A lone tyrosine sits on a loop in the site considered here, on a bacterial adenylate cyclase. The rest of the site consists of helical and loop residues that mix charged side chains with nonpolar ones. All structures and effects below come from computer prediction, and none has been measured.

Target sequence: MKFLVVDDEKDVEMLFRQKFRKEIRSGAVELEFAFSGQEALDILENTQPPEVMYIFSDINMPGMTGLQLLEKVKEKFPEIQVSMISAYGDTENHDKAMSSGAKEFFIKPIDFNTLRNEVEQMLKEQT

Starting binder, an 84-residue miniprotein: SEEDYDRSDEAEEEVRKFLKEKVKEIEAKKKDDKKLVKKYYEEAKKLIAKELKGVDPKLKQVATRRLLSIVAVRFFLAIEKINQ

A model of the two together, with the target as the first chain:
């Protein structure tokens, strides 16, 4: 299963690859990274159909925000699930994300045990 | 390296054990003791440095930032609980 992680902080790539290294090595998970909302859309539009099944996106990014990305993804790629990642106490963006069809809402610093459980559920549902 | 990733995961386990103990002590004060919280934050910094000794410098930087953020959030939540 292919996941797209969207965050303008480049250190996030190392962190996700560390935390999912066993799943990547087994071939159960493939991670792709975008460092802006526009880069994420370019990746999704570059394939027919998109191989990406799930997006984890930060909300607070320069240019296209994660909420704008969520809206565009739900319009163009409704089969792709999108979860948002935000700073602590961001209740306004939580409500906007959920009302716009986000699957989940995660608070930084990310609890990767919780995130891994979501990934495992997605892998089970695919079969 | 895989060994450095394993050590980083082990460091997180040690920080979470430390937090479980220190959050209980903060909550037992029944009021916001900023001096105690600052002391425990400095202890967390020392623990993280010890656990990540010899790890690749880039991974150490990223892991240290993350672990300190976990500590800060947990202490903040402990203080909020006292004020309820």
């Amino acid at each position: 299963m292919k996941f797209l992680v969207v965050d303008d902080e480049k250190d996030v790539e190392m962190l996700f690859r560390q935390k999912f290294r066993k799943e990547i090595r087994s071939g159960a998970v493939e991670l792709e990274f975008a460092f802006s909302g526009q880069e994420a859309l370019d990746i999704l539009e570059n394939t027919q159909p998109p191989e990406v099944m799930y997006i984890f996106s930060d909300i607070n990014m320069p240019g296209m925000t994660g909420l704008q990305l969520l809206e565009k993804v739900k319009e163009k790629f409704p089969e792709i699930q999108v979860s948002m990642i935000s700073a602590y106490g961001d209740t306004e963006n939580h409500d906007k994300a959920m009302s716009s069809g986000a699957k989940e809402f995660f608070i930084k610093p990310i609890d990767f045990n919780t995130l891994r459980n979501e990934v495992e559920q997605m892998l089970k549902e695919q079969t | 390296s895989e060994e450095d990733y394993d050590r980083s995961d082990e460091a997180e386990e040690e920080v979470r054990k430390f937090l479980k103990e220190k959050v209980k002590e903060i909550e037992a004060k029944k009021k916001d003791d900023k001096k105690l919280v600052k002391k425990y934050y400095e202890e967390a910094k020392k623990l993280i440095a010890k656990e990540l000794k010899g790890v690749d410098p880039k991974l150490k930087q990223v892991a240290t930032r993350r672990l300190l953020s976990i500590v800060a959030v947990r202490f903040f939540l402990a203080i909020e609980k006292i004020n309820q």

Binder helix 1 faces target Q18, K19, R21 and R25. Helix 3 runs from target D11 and M14, past L15, F112 and P109, to that tyrosine, Y88. Each step makes replacements in the parent, the best binder so far, and is judged against it.

## Step 1: K58W

K58, on helix 3, forms a salt bridge with target D11 and rests against M14. Is K58W worth pursuing?

Prediction: No, it binds worse, and the parent stays. The variant cannot be placed reliably, so its contacts are unknown. Tryptophan lacks lysine's positive charge, which may matter beside an aspartate.

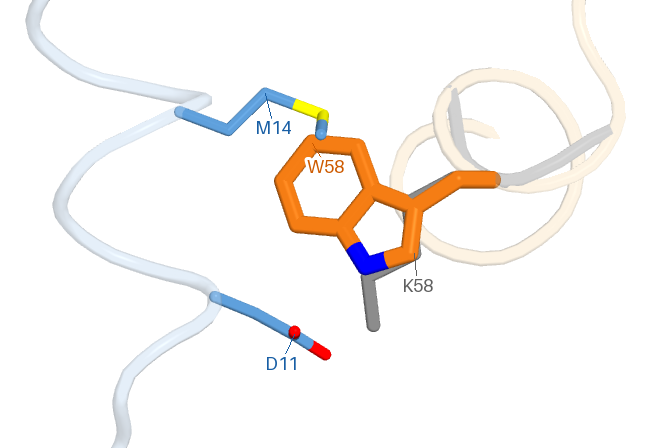
K58W laid onto the parent's pose near D11 and M14, with the old side chain gray, the new one orange and target residues blue. Dashes in these pictures mark polar contacts in a single prediction; the text counts only contacts that most of the models share.

## Step 2: E12D and F76Y

E12, on helix 1, pairs with target K19, while F76, on helix 3, leans on Y88. How do E12D and F76Y affect complex formation?

Prediction: The complex is disfavored, and both are dropped. No dependable pose emerges. A shorter acid might reach K19 poorly, or the added hydroxyl might fit badly near Y88.

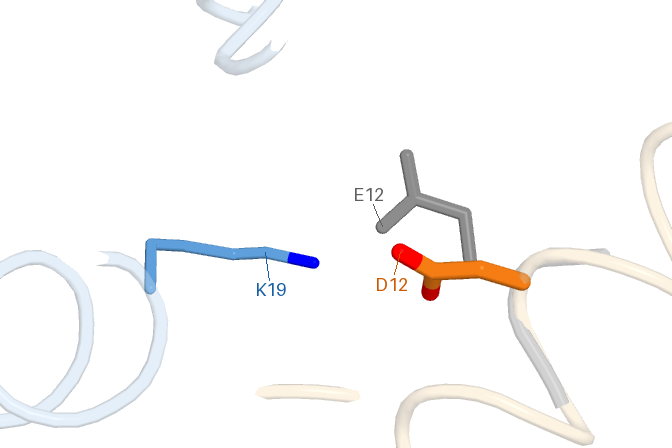
E12D laid onto the parent's pose near target K19.

## Step 3: Y5N and K58N

Y5, on helix 1, lies against target Q18 and R21, and K58 meets D11 and M14. Would Y5N with K58N disrupt binding?

Prediction: Yes, severely, so the parent stands. The binding geometry becomes uncertain. Short, neutral asparagines give up an aromatic surface and a charge together, and either loss could contribute.

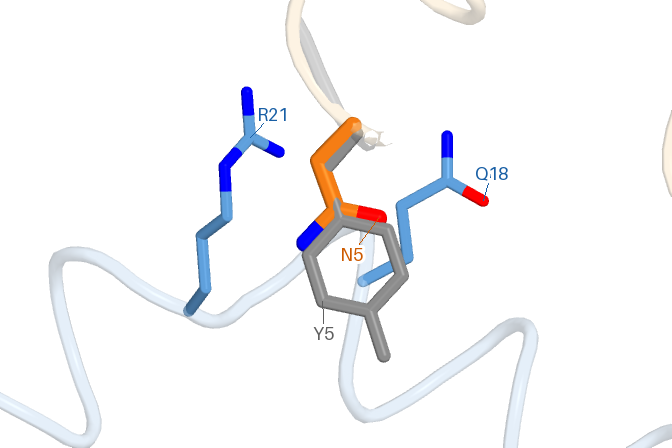
Y5N laid onto the parent's pose near target Q18 and R21.

## Step 4: Y5V

Y5V alone changes the residue that covers target Q18 and R21. Does it hurt binding?

Prediction: Yes, binding suffers badly, and valine is discarded. Again the pose is unresolved. Valine probably loses the ring's broad contact while offering these polar neighbors nothing in return.

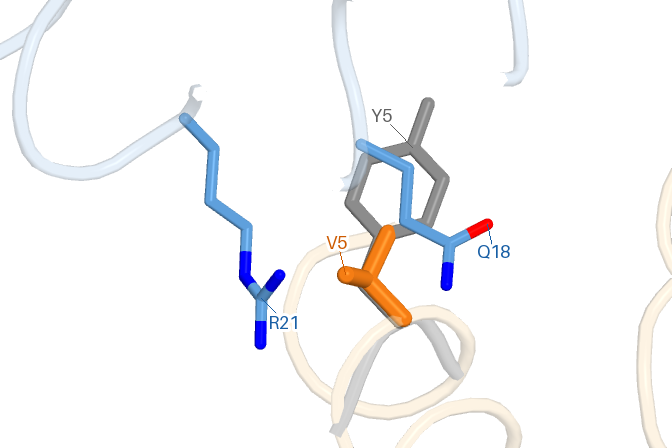
Y5V laid onto the parent's pose near target Q18 and R21.

## Step 5: R66Y and S69L

On helix 3, R66 touches target L15 and F112, hydrogen-bonds to the I110 backbone and sits near the like charge of K19. S69 grazes P109. Do R66Y and S69L bring a gain, a loss or no real change?

Prediction: A gain, and this variant becomes the parent. Y66 retains the L15, F112 and I110 contacts and adds P109, which L69 also presses against. Tyrosine plausibly suits this nonpolar patch while removing repulsion from K19, though the two replacements are not separated here.

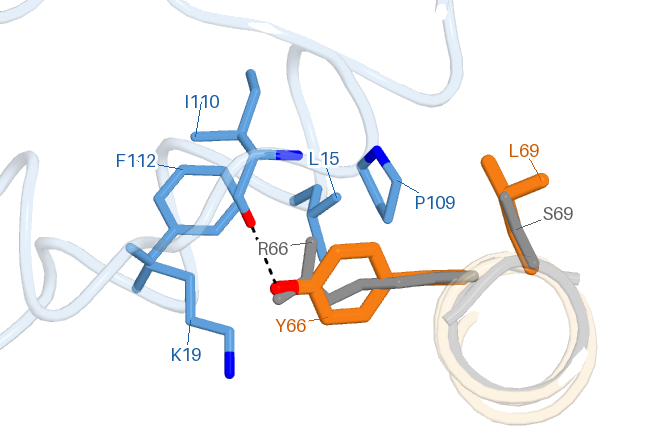
R66Y and S69L with target L15, K19, P109, I110 and F112.

## Step 6: L69F and L77F

L69 rests on target P109, and L77, farther along helix 3, on Y88. Is the L69F and L77F variant worth pursuing?

Prediction: No, it binds worse and is set aside. F69 touches target K108 as well as P109, and F77 still meets Y88. Elsewhere, binder V62 reaches target L15, but the bridge from K58 to D11 disappears. The extra bulk may shift the helix.

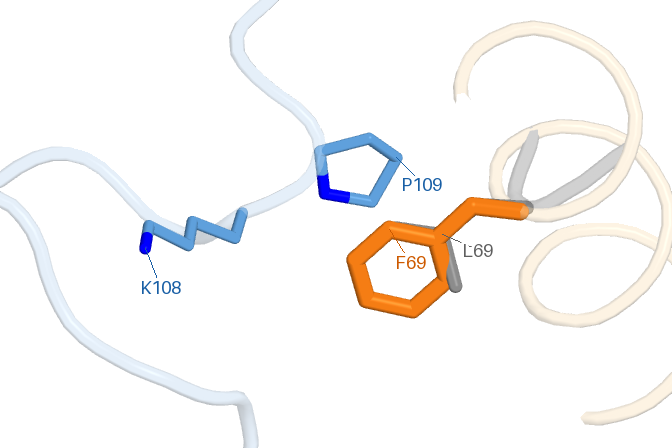
L69F with target K108 and P109.

## Step 7: Y66F and F76L

Y66 contacts target L15, P109, F112 and the I110 backbone, while F76 contacts Y88. What do Y66F and F76L do to complex formation?

Prediction: It is disfavored, leaving the parent in place. F66 keeps the nonpolar contacts but, lacking a hydroxyl, loses the hydrogen bond to I110. L76 still touches Y88. Binder E80 gains a hydrogen bond to Y88, and K58 loses its bridge to D11. The missing hydroxyl is a likely cost, although the smaller residue at 76 may share the blame.

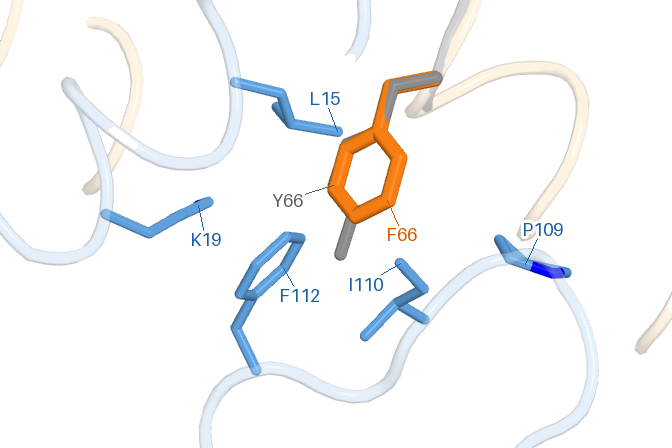
Y66F with target L15, K19, P109, I110 and F112.

## Step 8: E12Y and F76W

E12 bridges to target K19, and F76 sits against Y88. Would E12Y with F76W disrupt binding?

Prediction: Yes, greatly, and neither is kept. No trustworthy arrangement is found. Tyrosine cannot supply the charge that pairs with K19, and tryptophan may crowd Y88.

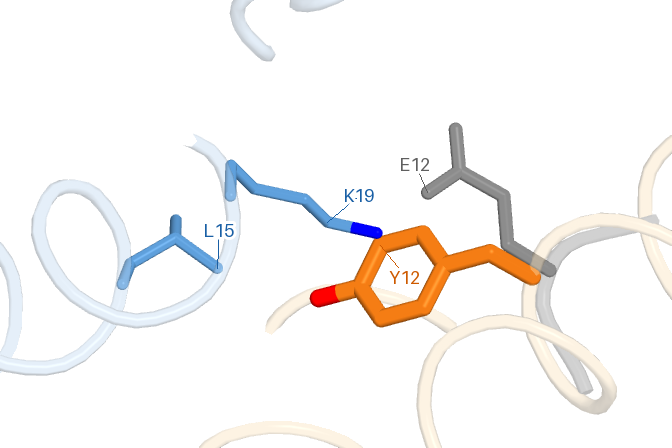
E12Y with target L15 and K19.

## Step 9: E2K and K58E

E2, at the start of helix 1, forms salt bridges with target R21 and R25. K58 pairs with D11 and touches M14. Do the charge reversals E2K and K58E hurt binding?

Prediction: Yes, binding suffers, so the parent remains. K2 only brushes R25, and E58 keeps just the M14 contact. Each now carries the same charge as its former partners, which probably explains the decline.

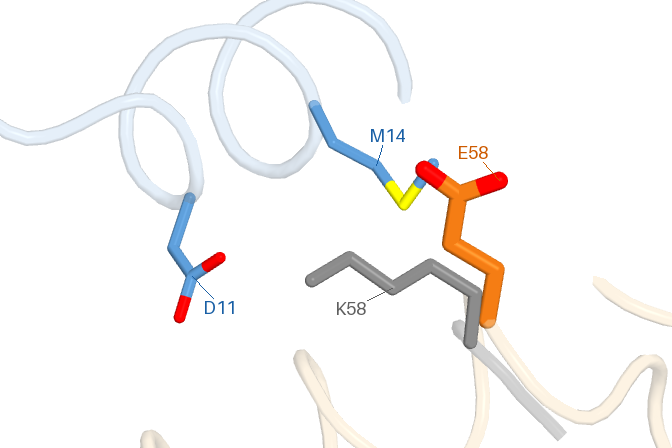
K58E with target D11 and M14.

## Step 10: E2D and Q61E

E2 pairs with target R21 and R25, whereas Q61, on helix 3, has no lasting partner on the target. Do E2D and Q61E give a gain, a loss or no real change?

Prediction: No real change, and the parent is retained. D2 bridges only to R25, and E61 stays unengaged. Binder V62 picks up target L15, while binder R65 loses a bridge to target E9. Keeping an acid at position 2 may be enough.

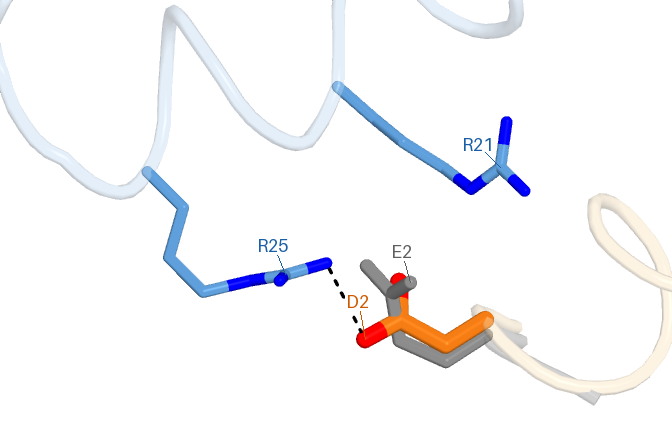
E2D with target R21 and R25.

## Step 11: E12Y and R65K

E12 pairs with target K19, and R65, on helix 3, bridges to both target E9 and D11. Is E12Y with R65K worth pursuing?

Prediction: No, it binds far worse and is dropped. Y12 lies against K19 without a charge pair, and K65 holds only D11. Arginine's broad tip can span two acids more readily than lysine's, so both replacements may cost an attraction.

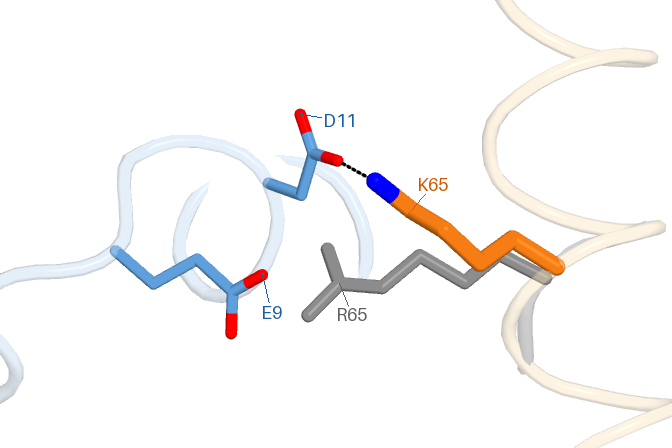
R65K with target E9 and D11.

## Step 12: Y5D

Y5 still lies across target Q18 and R21. How does Y5D affect complex formation?

Prediction: The complex is favored, and this is the new parent. D5 touches both residues, adding a salt bridge to R21 and a backbone hydrogen bond with Q18. Binder V62 gains target L15, though binder S8 loses its hydrogen bond to Q18 and K58 its bridge to D11. Negative charge probably repays the loss of the ring, which neutral valine or asparagine could not do.

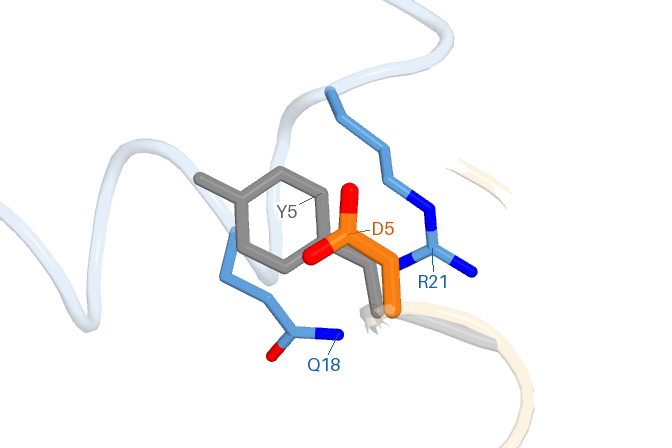
Y5D with target Q18 and R21.

## Step 13: D9S and Q61D

D9, on helix 1, hydrogen-bonds to target Q18 and bridges to K19 and R21. Q61 now skims D11. Would D9S with Q61D disrupt binding?

Prediction: Yes, severely, and the parent stays. The model cannot settle on a pose. Serine cannot replace D9's charge pairs, and D61 may also repel target D11.

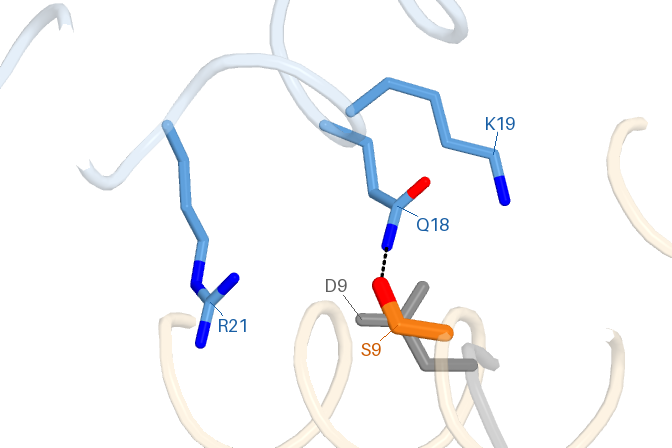
D9S with target Q18, K19 and R21.

## Step 14: V62F

V62, on helix 3, nestles against target D11, M14 and L15. Does V62F hurt binding?

Prediction: Yes, binding suffers badly, so valine remains. The variant has no reliable placement. A phenyl ring is probably too large for this space and holds the helices apart.

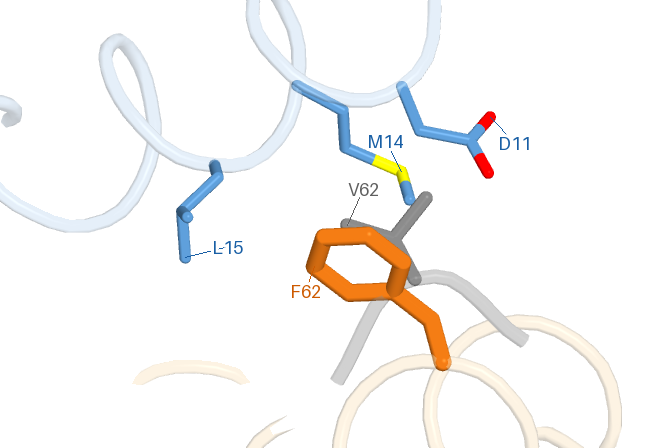
V62F with target D11, M14 and L15.

## Step 15: L69S and L77V

L69 presses on target P109, and L77 on Y88. Do L69S and L77V bring a gain, a loss or no real change?

Prediction: A gain, and both are carried forward. S69 makes only faint contact with P109, while V77 still meets Y88. K58 regains its bridge to D11, and binder L59 leaves target M14. The local contacts do not explain the gain, though smaller side chains may let helix 3 settle better. Leucine at 69 appears dispensable.

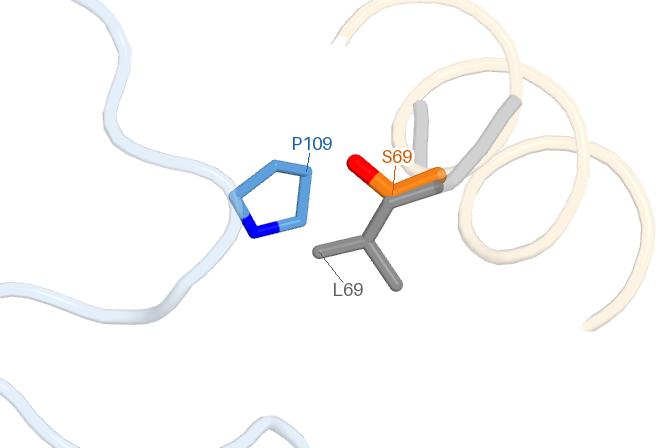
L69S with target P109.

## Step 16: S8A

S8, on helix 1, now only grazes target Q18. Is S8A worth pursuing?

Prediction: Not for binding, which is essentially unchanged, so the parent stands. A8 is equally peripheral, although binder L59 gains contact with target M14 and Q18. The serine hydroxyl seems to contribute little here.

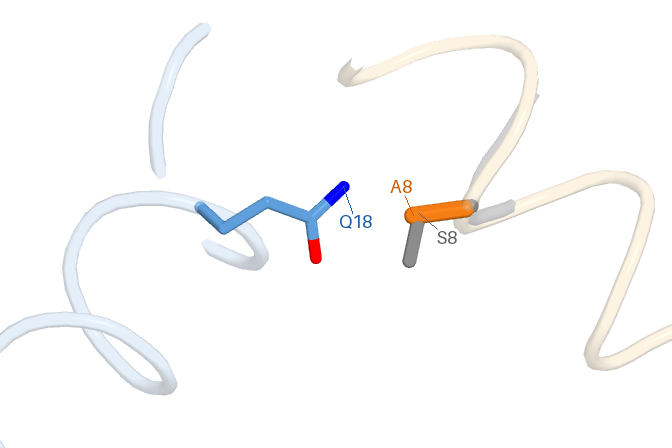
S8A with target Q18.

## Step 17: Y66R and V77L

Y66 touches target L15, P109 and F112 and bonds to the I110 backbone. V77 touches Y88. What do Y66R and V77L do to complex formation?

Prediction: It is strongly disfavored, and neither is kept. R66 retains the other contacts but loses P109 and puts positive charge near K19. L77 still meets Y88. Binder L59 gains M14, but D5 loses its bridge to R21, V62 leaves L15 and V73 leaves Y88. With step 5, this suggests tyrosine suits position 66, though L77 may add to the loss.

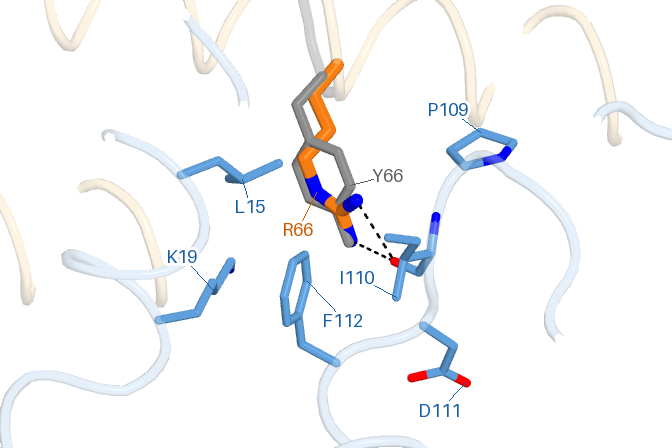
Y66R with target L15, K19, P109, I110, D111 and F112.

## Step 18: K58W and V77Y

K58 pairs with target D11 and rests on M14, while V77 meets Y88. Would K58W with V77Y disrupt binding?

Prediction: Yes, binding weakens, and the parent is retained. W58 keeps M14 but trades the D11 salt bridge for a hydrogen bond, and Y77 touches Y88. Binder L59 gains M14, while D9 loses its bridge to K19 and V73 its contact with Y88. Lost charge and added bulk may both contribute.

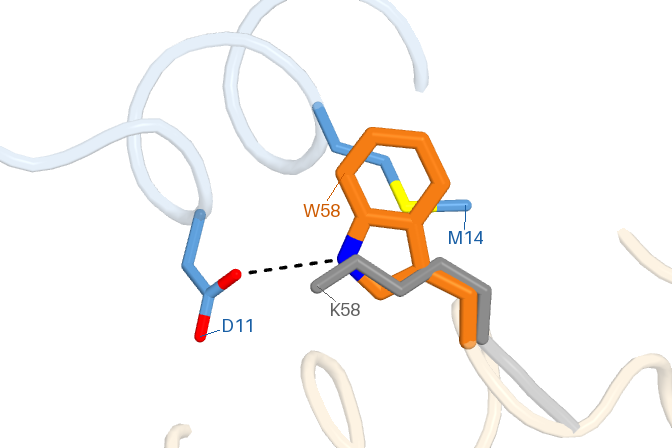
K58W with target D11 and M14.

## What this target wants

The best design comes from step 15 and differs from the start by Y5D, R66Y and L77V. It is predicted to bind far better, with a confidently modeled interface.

Final sequence: SEEDDDRSDEAEEEVRKFLKEKVKEIEAKKKDDKKLVKKYYEEAKKLIAKELKGVDPKLKQVATRYLLSIVAVRFFVAIEKINQ

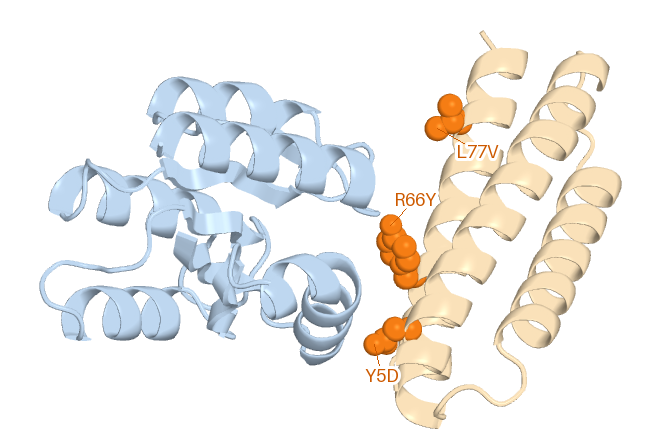
The final complex, with the target pale blue, the binder pale orange and side chains that differ from the start as orange spheres.

On helix 1, the predictions favor acids facing target Q18, K19 and R21, supplied by binder D5, D6, D9 and E12. On helix 3, they favor K58 and R65 opposite target D11 and E9, with compact V62 against M14 and L15. Position 66 appears best served by tyrosine, which covers L15, P109 and F112 while bonding to the I110 backbone. Binder I70, V73, F76 and V77 continue the nonpolar surface over P109 and Y88, and E80 hydrogen-bonds to Y88.

The predictions disfavor valine at 5, tryptophan at 58 and phenylalanine at 62, each tested alone. Paired replacements, which are less decisive, also argue against removing the acids at 9 and 12, reversing interface charges, placing arginine at 66 near target K19, and enlarging the side chains at 69, 76 and 77.